Engineer: The target is a variant of anthranilate synthase component II from Protostomia, possibly a single domain of it.

Target sequence: MDGHMMDPKERVFLEAAERGDKHTMMRCLSPPNAVNVNCTDILGRSAIQIAVDNENVEIVELLLLQENVKIGEWAFETIINYKII

Starting minibinder sequence: MSLQERVEEEMKDYFKEKGLPNATLKIEEVIDEDAEPPLDLYRLTLKFSDDDGNVLIEIIHFMMENKDATEKELQYDFYMGTKFMTILLRRILN

In silico complex, binder last:
């Protein structure tokens, strides 16, 4: 919480999430030196939390494809049960 | 009304605005007693039903309890979980 983000790449990644800039986010996630997908802004929000807040489905989908993405610090598990339609 | 019940009621308007009048939210406190140590969790359940009341899709999102959370922070977390489940639901329906 007291961790202002001083990493320029994390700042670019999270600002891109805020504005819905998928291409910039993909570049930040690309090796080498891929950004931590779970990094947080000054408010403690990760990219996926920003995307959910903004209801940006495309960015949520991008982030769900990333290995080790967490929905939030306190998220534990999500289960989908459905009847065959 | 508890915070959980207030959020459950408030999200009814959200679901209507998203074109999901048959969606409902339930928020429950549960304990994962198999965890070491046992975990205090919130279980958020989004149910989507047909017009006859048959549940077609159920999304369950578990959150660990943050003992230091203020009521506003917890409320935000409930909104976040519910919005996340709603995005998933809309993707399943499309």
């Amino acid at each position: 919480m007291d961790g202002h983000m001083m990493d320029p790449k994390e700042r670019v990644f999270l600002e891109a999430a805020e504005r819905g800039d998928k291409h910039t986010m993909m570049r930040c996630l690309s090796p080498p030196n891929a950004v931590n997908v779970n990094c947080t802004d000054i408010l403690g929000r990760s990219a996926i939390q920003i995307a959910v807040d903004n209801e940006n489905v495309e960015i949520v989908e991008l982030l769900l494809l990333q290995e080790n993405v967490k929905i939030g610090e306190w998220a534990f598990e999500t289960i989908i049960n459905y009847k065959i339609i | 009304m508890s915070l959980q019940e207030r959020v459950e009621e408030e999200m009814k308007d959200y679901f209507k605005e998203k074109g999901l009048p048959n969606a409902t939210l339930k928020i429950e406190e549960v304990i994962d007693e198999d965890a070491e140590p046992p975990l205090d969790l919130y279980r958020l359940t989004l149910k989507f039903s047909d017009d006859d009341g048959n549940v077609l899709i159920e999304i369950i999102h578990f959150m660990m309890e943050n003992k230091d959370a203020t009521e506003k922070e917890l409320q935000y977390d409930f909104y976040m979980g519910t919005k996340f489940m709603t995005i998933l639901l809309r993707r399943i329906l499309n």

Analyst: All structures and outcomes here come from computational prediction, with no measurement behind them.

Engineer: What happens with Ile57Thr in the binder's third strand, together with Phe84Ala in its second helix?

Analyst: The variant ranks worse than the starting design, our reference. Phe84 nestles among the target's Val52, Leu64, Ile71 and Thr78, whereas alanine reaches only Ile71. Thr57 sits closer against target Tyr82 than isoleucine does, but several hydrogen bonds elsewhere disappear. Emptying a hydrophobic patch is the likely cost, though the mutations are not separated.

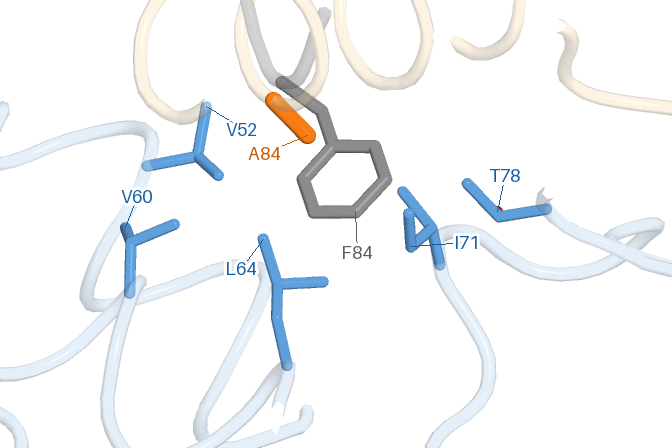
Phe84Ala beside target Val52, Val60, Leu64, Ile71 and Thr78, with the old side chain gray, the new one orange and target residues blue. These views use one predicted model apiece and draw its polar contacts as dashes; only those that persist from model to model count as bonds in the text.

Engineer: And Glu58Lys, in the third strand?

Analyst: Predicted affinity falls. Glu58 holds target Asn81 through both backbone and side-chain hydrogen bonds. Lysine keeps only the backbone link, plausibly because its amine cannot accept a hydrogen bond as a carboxylate does. Binder Ile92 also leaves target Ile80.

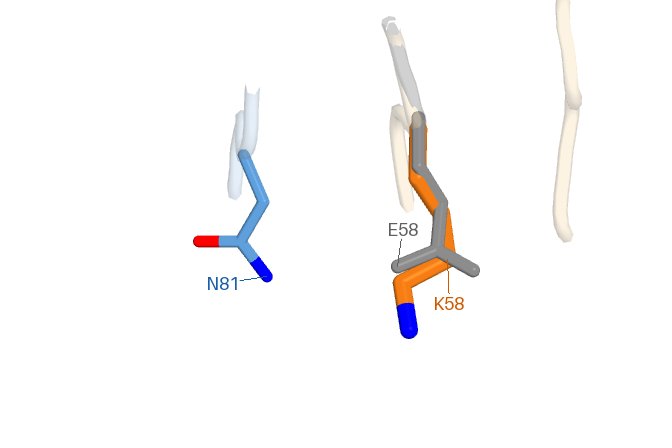
Glu58Lys with target Asn81.

Engineer: How does Arg91His fare, near the end of the second helix?

Analyst: It comes out behind in the prediction. Arginine lies along the target's Val57 and Glu61 and forms a salt bridge with the latter. Histidine, shorter and mostly neutral, only grazes Glu61, so it seems to supply neither the packing nor the charge pairing.

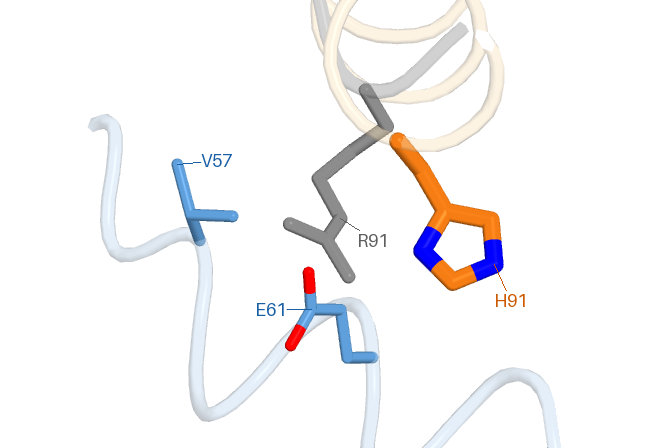
Arg91His with target Val57 and Glu61.

Engineer: What about Leu39Gln, in the second strand?

Analyst: The ranking is essentially unchanged, so the reference stays. Leucine rests against target Phe76, while glutamine finds no lasting partner. That hydrophobic contact appears dispensable.

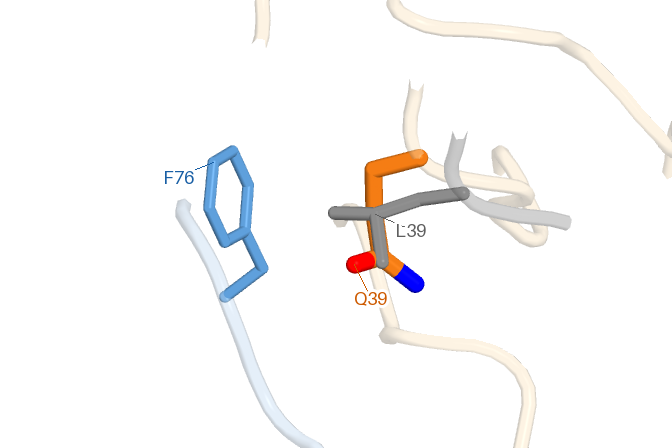
Leu39Gln with target Phe76.

Engineer: What does Tyr76His do in the second helix?

Analyst: The modelled interaction gets weaker. The tyrosine donates a hydrogen bond to target Asp53, and histidine, probably too short to replace it, hardly meets that residue. The binder also loses contacts from Tyr14 to target Glu55 and from Ile87 to target Val52, despite gaining a salt bridge from Lys83 to Glu55.

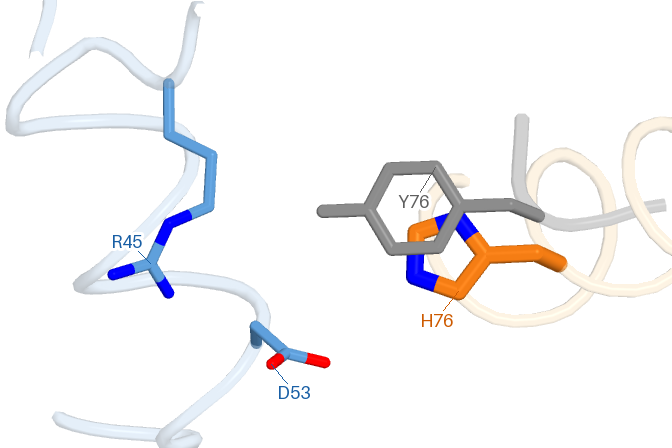
Tyr76His with target Arg45 and Asp53.

Engineer: And Ile60Leu, in the third strand?

Analyst: It makes no real difference to the prediction. This position hydrogen-bonds to target Ile79 backbone to backbone, as paired strands do, and leucine preserves that link with a side chain of similar size.

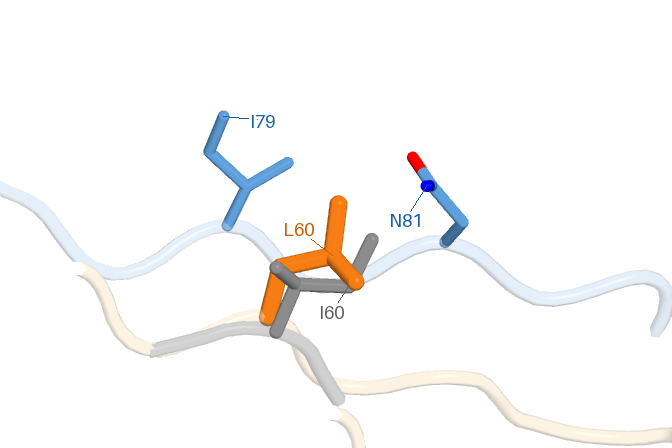
Ile60Leu with target Ile79 and Asn81.

Engineer: What if Glu58Met goes into that strand?

Analyst: Predicted affinity drops sharply. Methionine retains neither the side-chain nor the backbone bond to target Asn81, and the binder shifts position. Its Leu56 loses the backbone pairing with target Lys83, while Leu39 and Leu41 come off target Phe76. This suggests that the glutamate helps keep the strands aligned.

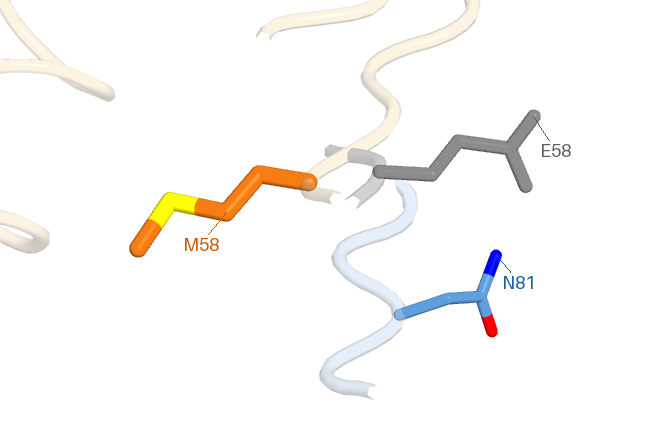
Glu58Met with target Asn81.

Engineer: How about Leu39Arg, in the second strand?

Analyst: The variant ranks about level with the reference. Arginine merely brushes target Phe76, where leucine sits snugly. As with glutamine, giving up this packing costs little, so the position seems peripheral.

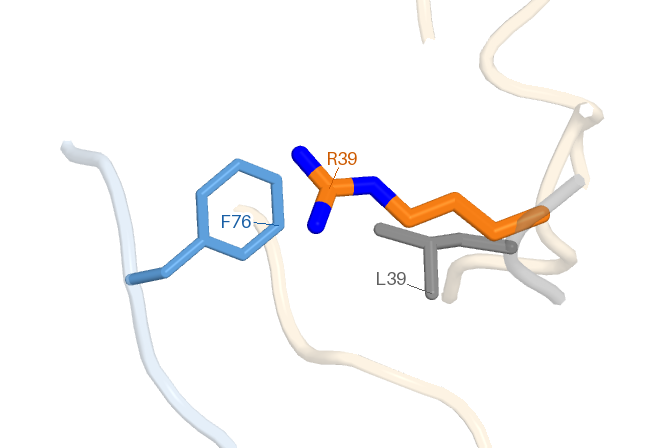
Leu39Arg with target Phe76.

Engineer: What comes of Met80Lys, in the second helix?

Analyst: This one ranks worse. Methionine fits against the target's Gln49 and Val52, but lysine only skims them and Asp53, forming no salt bridge despite the nearby acid. Binder His61 also loses touch with target Ile71. A flexible, nonpolar side chain probably suits this spot better than a charged tip that prefers water.

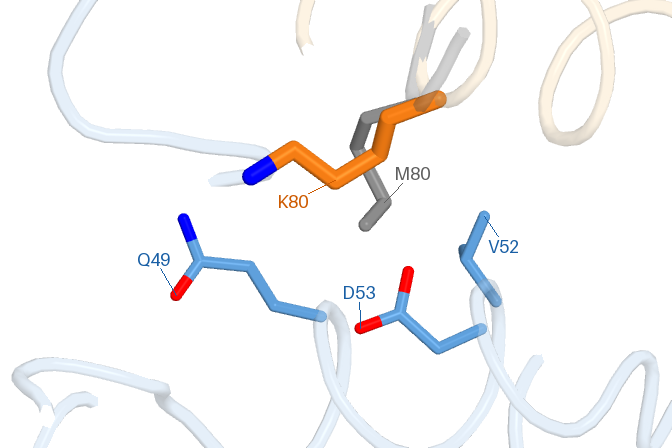
Met80Lys with target Gln49, Val52 and Asp53.

Engineer: And Ile87Pro, further along that helix?

Analyst: It falls far behind in the prediction. Isoleucine covers the target's Val52 and Val57; with proline, the binder cannot be placed reliably, so there are no new contacts to read. Proline lacks the backbone NH that a helix uses, and may distort this one as well as removing the packing.

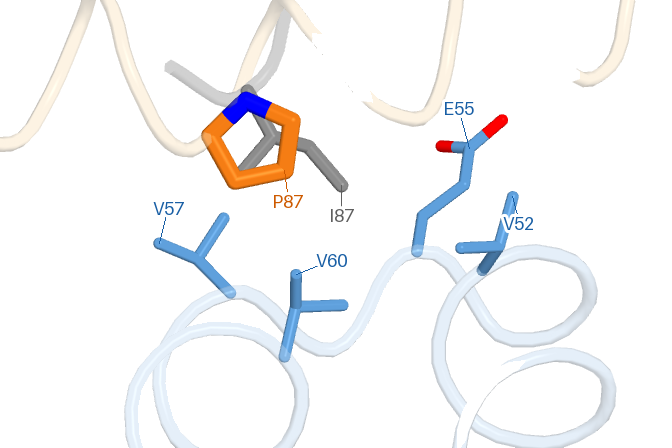
Ile87Pro with target Val52, Glu55, Val57 and Val60.

Engineer: What about Ile60Trp in the third strand, plus Asn66Ile in the loop after it?

Analyst: The modelled interaction gets much weaker. In the reference, Ile60 pairs with target Ile79 and Asn66 leans on target Trp74, but the variant has no trustworthy docked arrangement. Tryptophan might crowd the paired strands, or isoleucine might upset the loop. Either could be responsible.

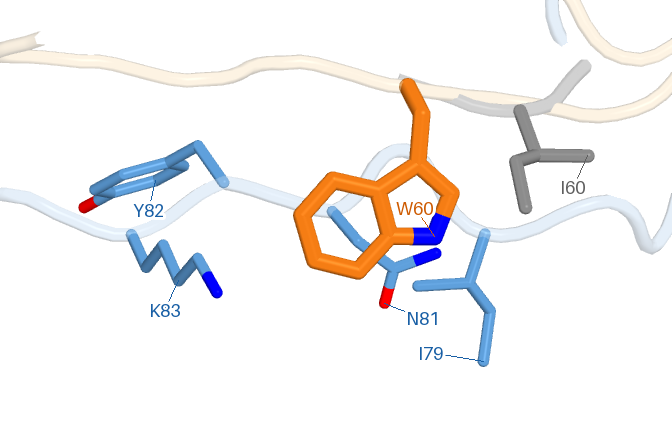
Ile60Trp with target Ile79, Asn81, Tyr82 and Lys83.

Engineer: How do Phe62Tyr and Met64Pro do together, both in the third strand?

Analyst: Predicted affinity declines. Tyrosine keeps the phenylalanine's backbone bonds and packing with the target's Phe76 and Glu77. Proline still touches Phe76 but loses methionine's backbone bond and packing with target Trp74, and binder Asn66 leaves Trp74 too. Proline cannot donate a backbone hydrogen bond, which makes it the likelier cause, though it is not tested alone.

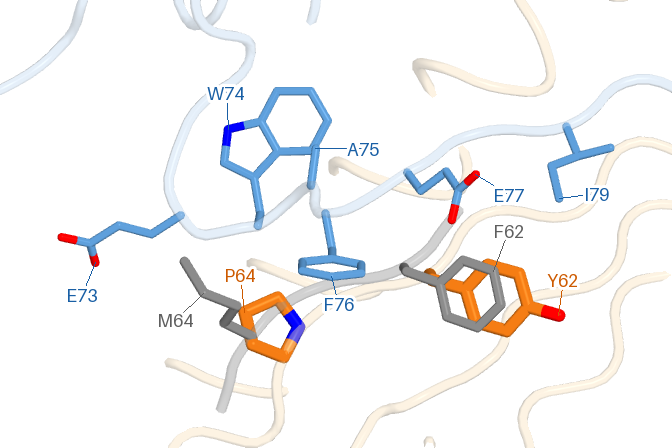
Phe62Tyr and Met64Pro with target Glu73, Trp74, Ala75, Phe76, Glu77 and Ile79.

Engineer: What does Glu58Ile do in the same strand?

Analyst: It ranks far worse. Isoleucine settles against target Ile79 and abandons the glutamate's bonds to Asn81. As with methionine, binder Leu56 unpairs from target Lys83, and Leu39 and Leu41 lose target Phe76. Isoleucine generally suits strands, but this site apparently needs a polar partner for Asn81.

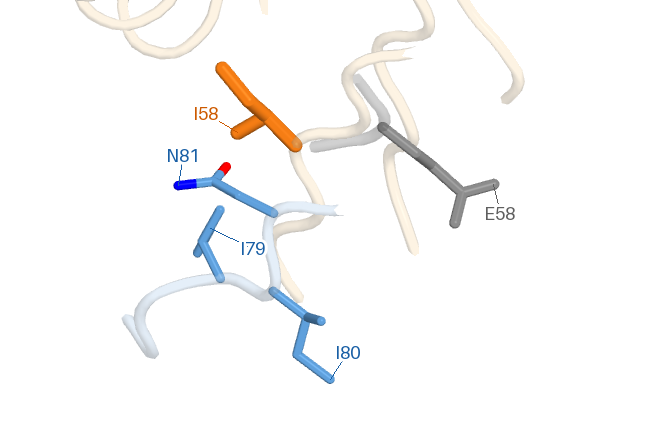
Glu58Ile with target Ile79, Ile80 and Asn81.

Engineer: And Lys18Leu in the first helix, with Leu39Phe in the second strand?

Analyst: The pair comes out behind in the prediction. Leu18 cannot make lysine's salt bridge with target Glu55 and has no steady partner, while position 39 trades target Phe76 for Trp74. Since that position tolerates other changes, the lost salt bridge is the stronger suspect, but the bulkier phenylalanine could also contribute.

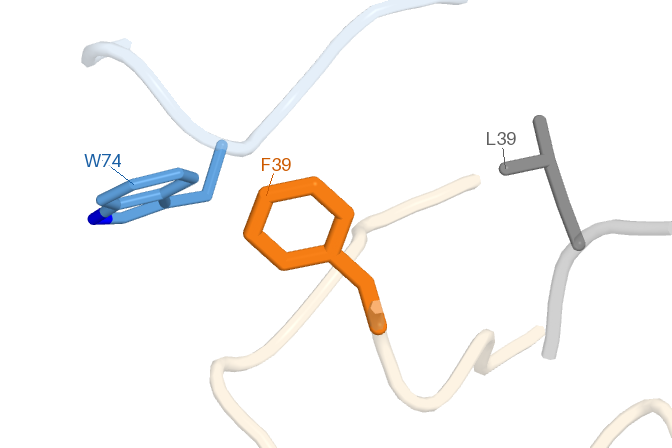
Leu39Phe with target Trp74, the old binder laid onto the new pose.

Engineer: What happens with Phe62Arg, in the third strand?

Analyst: Predicted affinity holds about steady, and the mutation is not kept. Arginine preserves the backbone bonds to the target's Phe76 and Glu77 and still lies against Phe76. It swaps packing on Glu77 for a salt bridge, apparently an even trade, so an aromatic ring seems optional here.

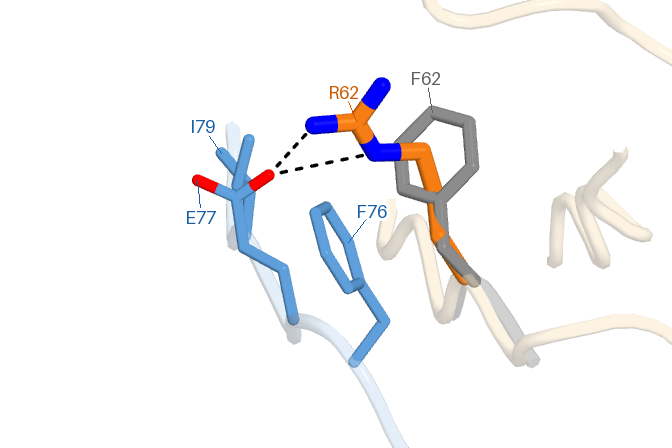
Phe62Arg with target Phe76, Glu77 and Ile79.

Engineer: And its neighbour, His61Asn?

Analyst: The modelled interaction gets much stronger, and this variant becomes the reference. Histidine touches target Ile71 and hydrogen-bonds to Thr78. Asparagine gives up Ile71 but keeps the Thr78 bond, adds one to the backbone of target Trp74 and fits against Ala75.

The surroundings rearrange too. Binder Met63 now meets Trp74, Met64 switches its backbone bond from Trp74 to target Glu73, and Leu41 and Phe62 stop packing against target Phe76. The compact amide, both donor and acceptor, probably lets this stretch of the target settle into a better fit.

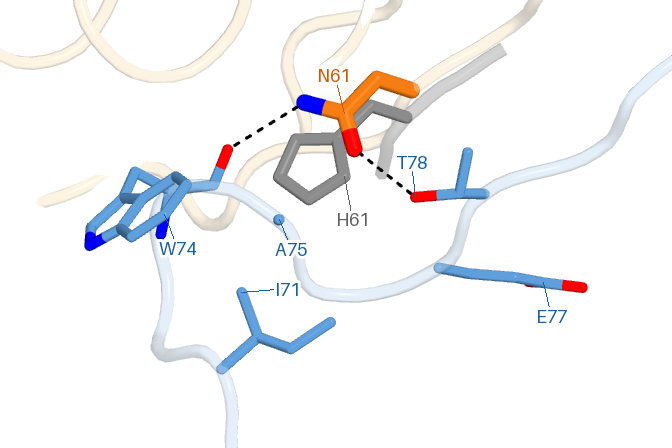
His61Asn with target Ile71, Trp74, Ala75, Glu77 and Thr78.

Engineer: On that background, what do Asp77Asn and Arg91Ile do in the second helix?

Analyst: The variant ranks better, and both mutations join His61Asn in the reference. Asn77 keeps the aspartate's contact with target Trp74 and adds a hydrogen bond to Glu73, plausibly helped by shedding a negative charge near that acid. Ile91 loses arginine's salt bridge to target Glu61 but lies against both Glu61 and Val57, packing that histidine failed to provide. The salt bridge is therefore not essential here, though the gain cannot be assigned to either mutation.

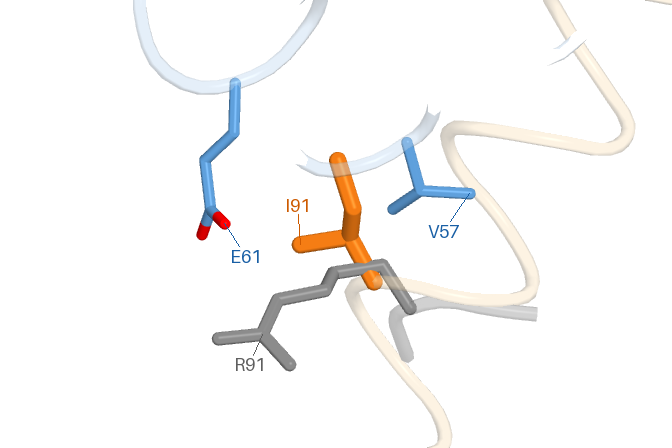
Arg91Ile with target Val57 and Glu61.

Engineer: What about Glu58Gln in the third strand, with Met80Gln in the second helix?

Analyst: Predicted affinity falls relative to the new reference. Gln58 retains the backbone link to target Asn81 but loses the side-chain bond and the contact with target Ile84. Gln80 still touches the target's Asp53 and Trp74 but lets go of Gln49 and Val52. Both losses echo earlier variants at these positions, and their shares are unknown.

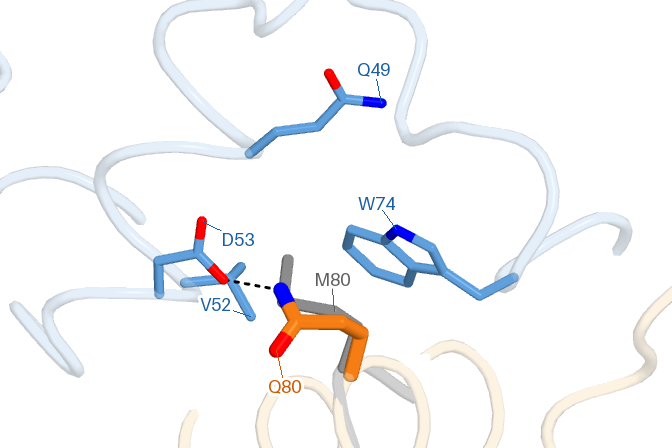
Met80Gln with target Gln49, Val52, Asp53 and Trp74.

Engineer: And Lys83Glu, in the second helix?

Analyst: It comes out far behind in the prediction. In the reference, binder Lys83 forms salt bridges with the target's Asp53 and Glu55, hydrogen-bonds to the Asp53 backbone and rests against Val52. Glutamate puts a negative charge beside those same acids, most likely turning attraction into repulsion.

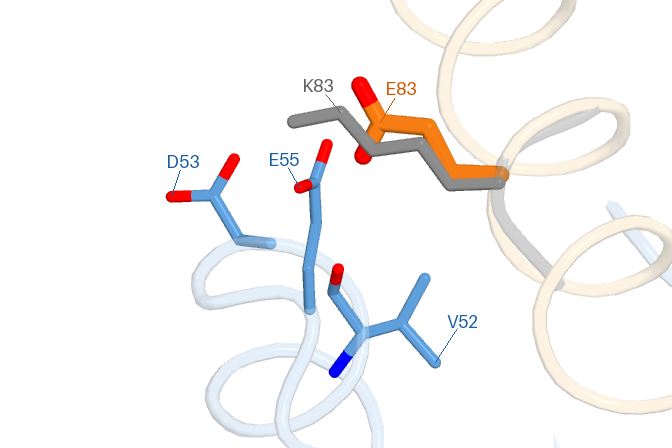
Lys83Glu with target Val52, Asp53 and Glu55.

Engineer: Which design is best overall?

Analyst: The one carrying His61Asn, Asp77Asn and Arg91Ile. It ranks far better than the start, and its interface is predicted with confidence.

Final sequence: MSLQERVEEEMKDYFKEKGLPNATLKIEEVIDEDAEPPLDLYRLTLKFSDDDGNVLIEIINFMMENKDATEKELQYNFYMGTKFMTILLRIILN

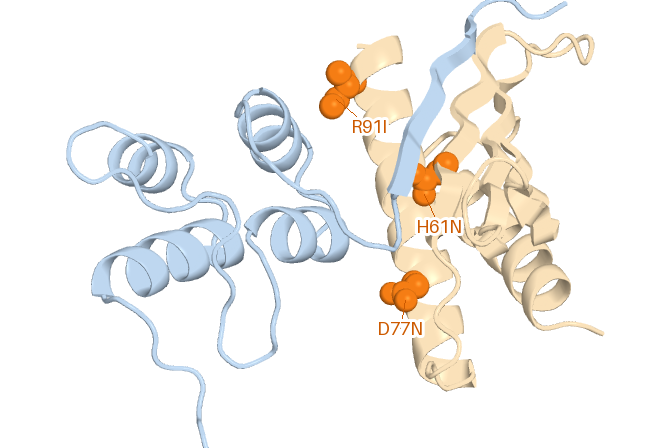
The whole final complex, with the target pale blue, the binder pale orange and side chains that differ from the start as orange spheres.

Engineer: So what does this target want from a binder?

Analyst: The predictions favor a strand that pairs with the target's backbone between Glu73 and Lys83, through binder positions 56, 58, 60, 62 and 64. Along it, they favor glutamate at 58 for target Asn81, and a small amide at 61 for target Thr78 and the Trp74 backbone. Position 60 accepts leucine, 62 accepts arginine, and 39 on the second strand tolerates polar residues.

They also favor a helix that lays hydrophobic Met80, Phe84 and Ile87 over target Val52 and the surrounding surface, including Val57, Leu64 and Ile71. Asn77 and Ile91 help as a pair, facing the target's Glu73 and Val57 respectively. The target's acidic Asp53 and Glu55 call for positive charge, clearly at binder position 83 and probably at 18, while tyrosine does better than histidine at 76.

The changes to avoid are an acid at 83, lysine or hydrophobic residues at 58, lysine at 80, histidine at 91 and proline within the helix. Proline in the pairing strand, a bulky residue at 60 and a small one at 84 also look unfavorable, though each appears only alongside another mutation.